# Reading an antibody interface on an archaeal metal-dependent regulator

A leucine projects from a helix of our target, flanked in sequence by aspartates: a hydrophobic knob in acidic surroundings. The target is a metal-dependent transcriptional regulator from Archaea, and the binder is an antibody Fv.

Target sequence: MKEQLTLTRRERDCVVAIREKGSAEFPIRLAEIAKIMGLKPPTVIEILKRLESKGLVTREKGMVVLTDSGKESYNYIVNCHRILETIFVDSGIDLDEACREVSAFDYMIDADSAMKLSAFVGKPTSCPHGKPIIYG

Starting binder: VH: QVQLVQSGAEVKKPGASVKVSCKAFGYNFLRHRIHWVRQAPGQGLEWVGWIGPLFGLTNYAQKFQGRVTMTRDTSISTAYMELSRLRSDDTAVYYCARFRTANIARGDRDYWGQGTMVTVSS VL: DIQMTQSPSSVSASVGDRVTIACRASQSLYALLNWYQQRPGKAPQLLIYAVSNLQSGVPSRFSGSGSGTDFTLTINSLQPEDFATYYCQQSKKSPWTFGGGTKLEIK

The two are predicted to dock like this:
């Protein structure tokens, strides 16, 4: 039985925005998420409700933070992104194009598949942006 | 042992063309791009472009677009760079190279040909 | 195109000296900055890749640092074989571009 994909592209982008632009000290507001994603507030509210029902975010008085499960989802997405981005840049794709293209599908790649791809290309320890790739 | 061996020096008149060869040894030619870099006497390094041997895809610096053609013959593991409508400022050593990939886990490195001097004079 | 500016264009130094060479890019390179050494009459040789990683066989007296648009090559305790020309190079975006070079000469 195939394990069901847990996120859509918009949900993936939202999780990334919350983690990278918010913090425990300064949680991100809905309006800021809408601005980052280029979406209208009602659309962002819909995305946040789905993420909340999946247990990935919590909302209080217009403030948004990732749960522990949401942080795990973020870490998985980013790690897959960094593996795939390295493969794309090694293949001769310019960095900005590689980043944009990989963002379109990094959330769809199974963790075992990403790890096997990484091993096949020599198990890089960092991505072209200089960020670490975590293997364990 | 990986090695890139280039054709010999050339003397050309303005308006002519030159075709430099780069034969690869010691690795799977199809798996690595070949880059071309030139260096005018007393000057710095200038990237000309690359060719991917598997599909023959090329990427040229805009400065050379329309005058450079990169090809390869996969049966003899050889890349070629042809530069047309030569000018005196095309006088340079032309190198072929296989550059290190960003992937560092396998101990990869650069490999450069010995260079081919192309002199354009009237 | 990404412009790469090196300074100084030349430097005179003695064996045992410490030398720094600067490279500035017209936009952020992230980790896609490399350093090359070229001795007279020879092809360039890779020294440092991805900002700070020494290529296999390169002595530990060479080091690279920097981020964003500003990068530095440092050579500690110069040896006679280090007198050469040094180039930074970016591989973030085609066309790949080199700095103008820094010629390191014996004083």
């Amino acid at each position: 039985m195939k394990e069901q994909l847990t996120l859509t592209r918009r949900e993936r982008d939202c999780v990334v925005a919350i983690r990278e632009k918010g913090s425990a000290e300064f949680p991100i507001r809905l309006a800021e998420i809408a601005k980052i994603m280029g979406l209208k507030p009602p659309t962002v509210i819909e995305i946040l409700k789905r993420l909340e029902s999946k247990g990935l975010v919590t909302r209080e008085k217009g403030m948004v933070v990732l749960t522990d499960s949401g942080k795990e989802s973020y870490n998985y997405i980013v790690n897959c992104h960094r593996i795939l981005e390295t493969i794309f840049v090694d293949s001769g794709i310019d960095l900005d194009e590689a980043c944009r293209e990989v963002s379109a599908f990094d959330y769809m790649i199974d963790a075992d598949s990403a790890m096997k791809l990484s091993a096949f290309v020599g198990k890089p320890t960092s991505c072209p942006h200089g960020k670490p790739i975590i293997y364990g | 042992q990986v090695q890139l061996v280039q054709s010999g020096a050339e003397v050309k008149k303005p308006g002519a063309s030159v075709k430099v060869s780069c034969k690869a040894f010691g690795y799977n030619f199809l798996r690595h791009r070949i880059h071309w870099v030139r260096q005018a006497p007393g000057q710095g390094l200038e990237w000309v472009g690359w060719i991917g041997p598997l599909f023959g895809l090329t990427n040229y610096a805009q400065k050379f677009q329309g005058r450079v053609t990169m090809t390869r013959d996969t049966s003899i593991s050889t890349a070629y760079m042809e530069l047309s409508r030569l000018r005196s400022d095309d006088t340079a050593v032309y190198y072929c190279a296989r550059f290190r990939t960003a992937n560092i886990a396998r101990g990869d490195r650069d490999y450069w040909g010995q260079g081919t001097m192309v002199t354009v004079s009237s | 195109d990404i412009q790469m500016t090196q300074s100084p264009s030349s430097v005179s130094a003695s064996v045992g000296d410490r030398v720094t060479i600067a490279c500035r890019a017209s936009q952020s390179l992230y980790a896609l900055l490399n350093w090359y050494q070229q001795r007279p009459g020879k092809a360039p040789q890779l020294l440092i890749y991805a900002v700070s990683n020494l290529q296999s066989g390169v002595p530990s007296r060479f080091s690279g640092s920097g981020s964003g648009t500003d990068f530095t090559l440092t050579i500690n305790s110069l040896q006679p074989e280090d007198f050469a020309t040094y180039y930074c190079q970016q591989s973030k975006k085609s066309p790949w571009t080199f700095g103008g070079g820094t010629k390191l000469e014996i004083k």

Binder residues are marked HC (heavy chain) or LC (light chain) and numbered sequentially along each chain; unmarked residues belong to the target. All structures and binding effects here are computed predictions, not measurements. Each mutant is compared with its parent, the best design so far.

At the start, the LC loops lie against D94, L95, P128 and H129, while the HC loops meet D90, S91 and G92.

## 1. LC K92→Y

LC K92, in CDR-L3, rests against L95, and their backbones share a hydrogen bond. The change to tyrosine greatly decreases the binder's predicted affinity. The mutant has no reliable modelled pose, so its contacts cannot tell us why. Perhaps a rigid ring cannot fit where the flexible lysine lies. We keep lysine.

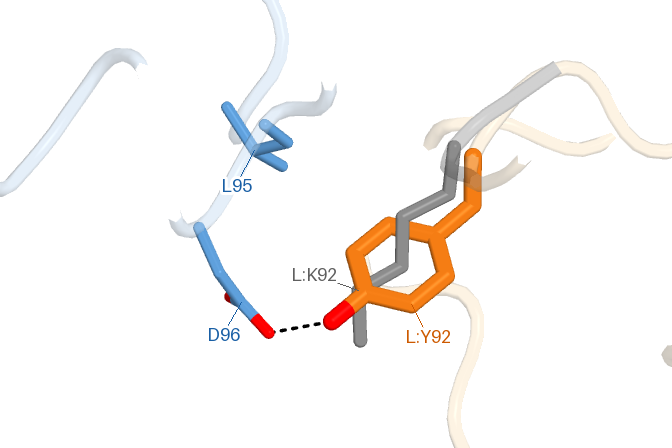
LC K92→Y near L95 and D96, with the old side chain gray, the new one orange and target residues blue. In every panel, a dashed line is a polar contact in that particular model; a bond that most other predictions lack is treated as absent in the text.

## 2. LC Y30→L

LC Y30, in CDR-L1, lies against L95 and H129. With leucine here, predicted association is strongly disfavored relative to the parent. The binder can no longer be placed with confidence. Leucine is hydrophobic but shorter and not flat, so hydrophobicity alone seems insufficient. Tyrosine stays.

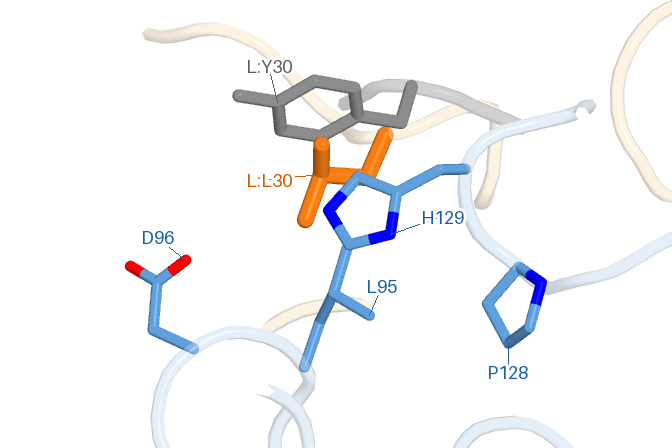
LC Y30→L, laid onto the parent's pose, with target L95, D96, P128 and H129.

## 3. HC N103→R

HC N103, in CDR-H3, only grazes D90 and P124. The prediction is that arginine leaves binding about unchanged.

The arginine contacts T86 and C127 and hydrogen-bonds to S126 and the C127 backbone. The backbones of HC R103 and HC I104 also bond to D90, but LC A31 loses its packing against P128. That loss, or the cost of ordering a long side chain, may offset the gains. The change is not carried forward.

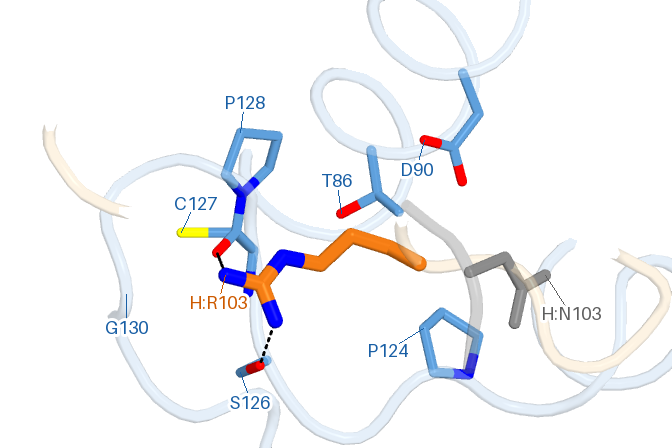
HC N103→R with target T86, D90, S126, C127 and P128.

## 4. HC A105→L

HC A105, also in CDR-H3, sits just within reach of G122, K123 and P124. Changing it to leucine sharply lowers predicted affinity. No dependable pose emerges, but a plausible reason is that the target loop leaves little room for a branched side chain. Light contact need not mean empty space. We retain alanine.

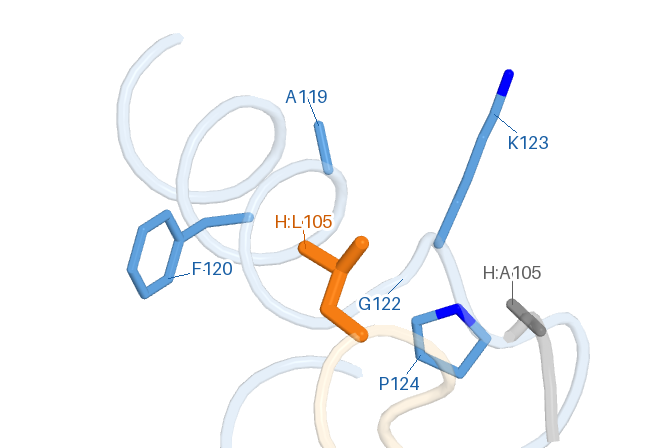
HC A105→L, laid onto the parent's pose, with target A119, F120, G122, K123 and P124.

## 5. LC Y30→N

We return to the tyrosine against L95 and H129, now substituting asparagine. For this mutant, modelled association is far less favorable than for the parent, and its placement is uncertain. A small amide keeps some polarity but probably cannot cover the surface that the ring does. The parent stands.

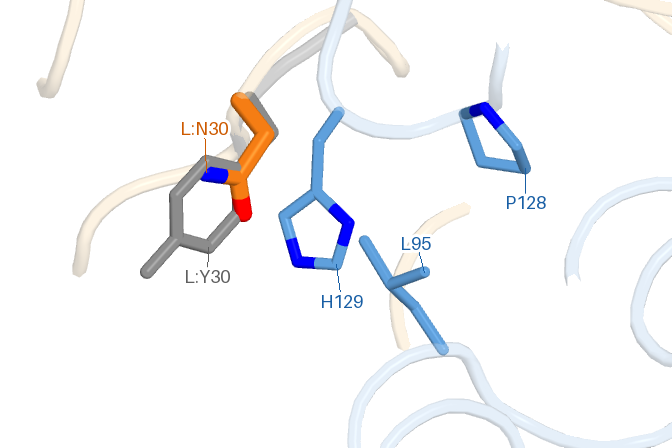
LC Y30→N with target L95, P128 and H129.

## 6. LC L32→I

LC L32, in CDR-L1, nestles among V89, L95 and P128. Isoleucine is expected to weaken binding greatly. The modelled complex is too uncertain to read. Because these side chains are isomers, shape is the likely issue: branching nearer the backbone may disturb the loop or its fit to this hydrophobic patch. Leucine stays.

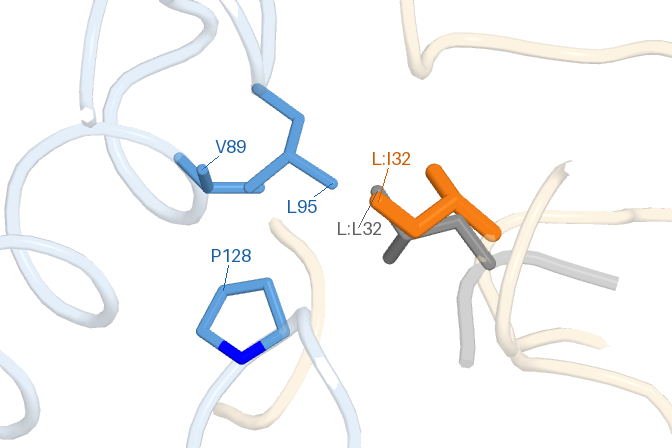
LC L32→I with target V89, L95 and P128.

## 7. HC A102→R

HC A102, in CDR-H3, hydrogen-bonds to D90 through its backbone. The change to arginine does not appreciably alter predicted affinity. The new residue bonds to the backbones of S126 and C127 and gives up the bond to D90, apparently an even trade. We continue with alanine.

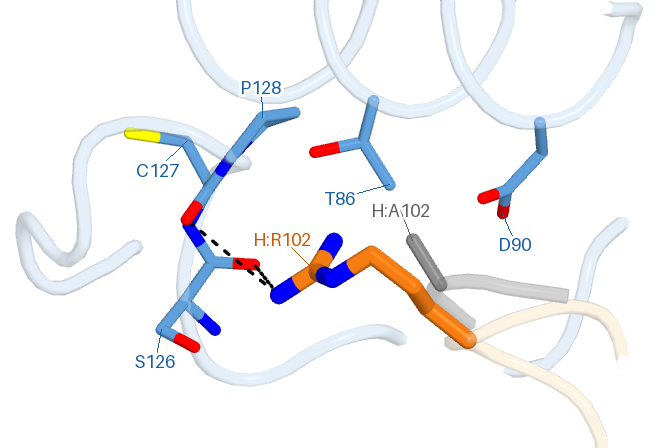
HC A102→R with target T86, D90, S126, C127 and P128.

## 8. LC Y30→R

Arginine now replaces the ring that meets L95 and H129. Computed association is heavily disfavored relative to the parent, and no trustworthy pose results. Arginine has reach and a flat tip, but its charge and flexibility may suit L95 poorly. We keep tyrosine.

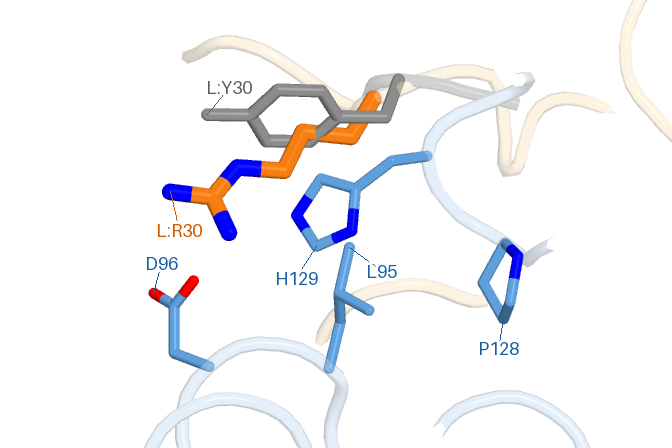
LC Y30→R, laid onto the parent's pose, with target L95, D96, P128 and H129.

## 9. LC Y30→D

The same tyrosine, still against L95 and H129, becomes aspartate. The prediction is much weaker binding, without a well-defined complex. Burying a carboxylate beside L95 could be costly, though loss of the ring is the simpler explanation for all the replacements so far. The parent is retained.

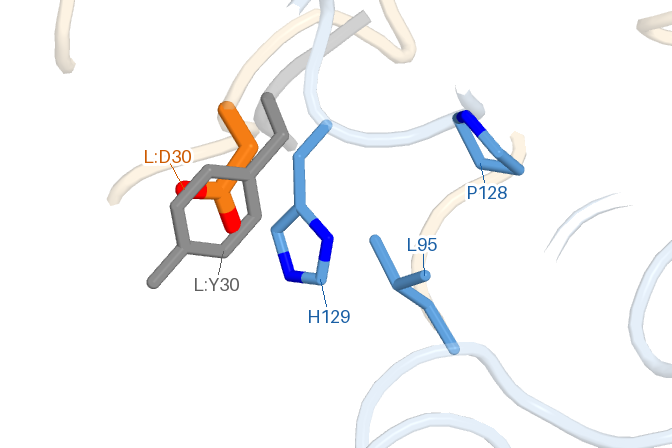
LC Y30→D with target L95, P128 and H129.

## 10. LC S94→A

LC S94, in CDR-L3, hydrogen-bonds to target D94 through both backbone and hydroxyl. The change to alanine leaves predicted affinity about where it was. The backbone bond survives, and elsewhere HC N103 settles against P124. The hydroxyl therefore looks dispensable, perhaps because water can replace it. With no clear gain, serine stays.

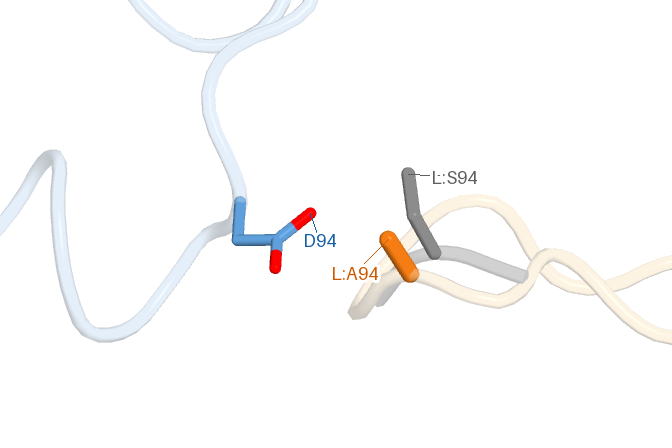
LC S94→A with target D94.

## 11. HC T101→R

HC T101, in CDR-H3, rests against D90. For the binder carrying arginine here, predicted association is favored over the parent.

The arginine also lies against D90. Around it, HC R33 in CDR-H1 moves a hydrogen bond from the G92 backbone to the D90 backbone, HC N103 gains contact with T86, and LC A31 loses its packing against P128. Positive charge near acidic D90 plausibly helps, although no salt bridge is evident and the rearrangement may contribute. This mutant becomes the parent.

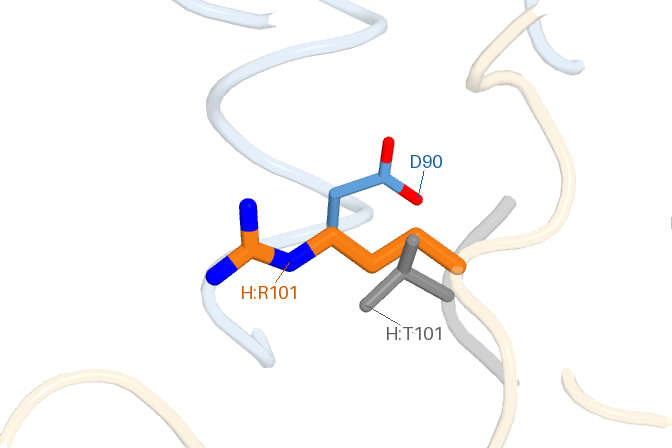
HC T101→R with target D90.

## 12. HC N103→D

In the new parent, HC N103 leans on T86. Aspartate is predicted to weaken binding severely. It loses the T86 contact and only brushes D90, V121 and G122. Since its shape resembles asparagine's, and the much larger arginine is tolerated in the earlier parent, repulsion from D90 is a likelier cause than size. Asparagine stays.

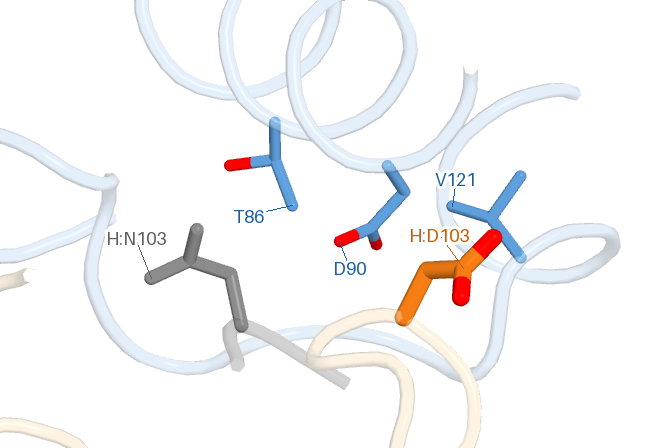
HC N103→D, with the parent laid onto the new pose, beside target T86, D90 and V121.

## 13. LC Y30→R

With HC R101 in place, LC Y30 still touches L95 and H129, and again becomes arginine. The change greatly decreases computed affinity and leaves the pose unresolved. The improved HC loop apparently cannot compensate for losing the ring. We keep the parent.

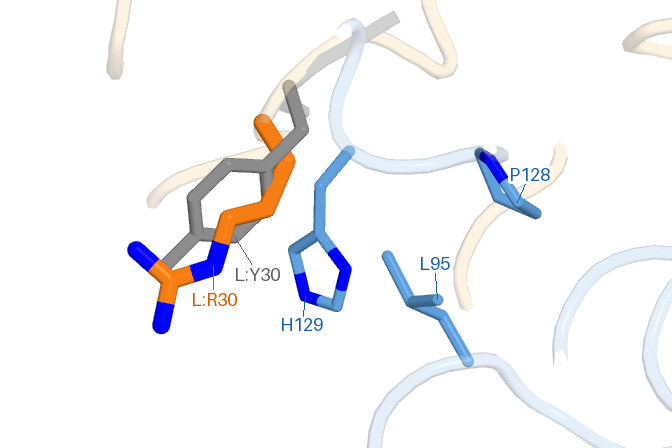
LC Y30→R with target L95, P128 and H129.

## 14. HC I104→Y

HC I104, in CDR-H3, makes only glancing contact with V121 and P124. With tyrosine here, modelled association is favored over the parent.

The tyrosine fits against T86, D90, V121, G122 and P124 and hydrogen-bonds to D90. HC N103 leaves T86, bonding instead to S126 and, through its backbone, to T125. The ring probably fills space that isoleucine leaves open while offering a polar tip to D90. This change is carried forward.

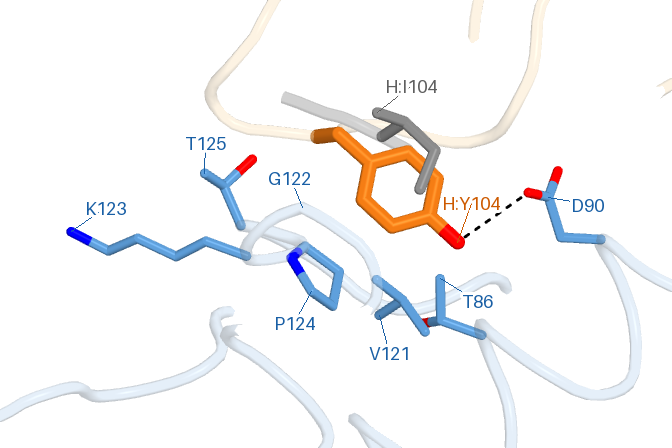
HC I104→Y with target T86, D90, V121, G122, P124 and T125.

## What this target wants from a binder

The best design carries HC T101→R and HC I104→Y. It is predicted to bind far better than the start, with a confidently modelled interface.

Final binder: VH: QVQLVQSGAEVKKPGASVKVSCKAFGYNFLRHRIHWVRQAPGQGLEWVGWIGPLFGLTNYAQKFQGRVTMTRDTSISTAYMELSRLRSDDTAVYYCARFRRANYARGDRDYWGQGTMVTVSS VL: DIQMTQSPSSVSASVGDRVTIACRASQSLYALLNWYQQRPGKAPQLLIYAVSNLQSGVPSRFSGSGSGTDFTLTINSLQPEDFATYYCQQSKKSPWTFGGGTKLEIK

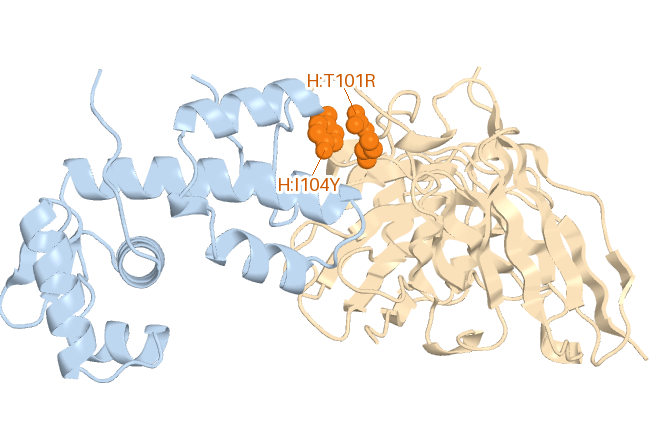
The final complex, with the target pale blue, the binder pale orange, and the changed side chains HC R101 and HC Y104 as orange spheres.

Around L95, P128 and H129, the predictions favor preserving shape: tyrosine at LC 30, leucine rather than isoleucine at LC 32, and lysine rather than tyrosine at LC 92. The aliphatic, small polar and charged replacements at LC 30 are all disfavored; other aromatics are untested. At LC 94, the backbone bond to D94 appears sufficient.

Around D90, they favor positively charged arginine at HC 101 and a hydrogen-bonding aromatic at HC 104, with HC R33 holding the neighboring target backbone. They prefer a small residue at HC 105, where alanine ends up against K123 in a backbone hydrogen bond, and disfavor negative charge at HC 103. Arginine at HC 102 or HC 103 brings new contacts but no predicted gain in the starting design, so where a positive charge sits seems to matter more than simply adding one.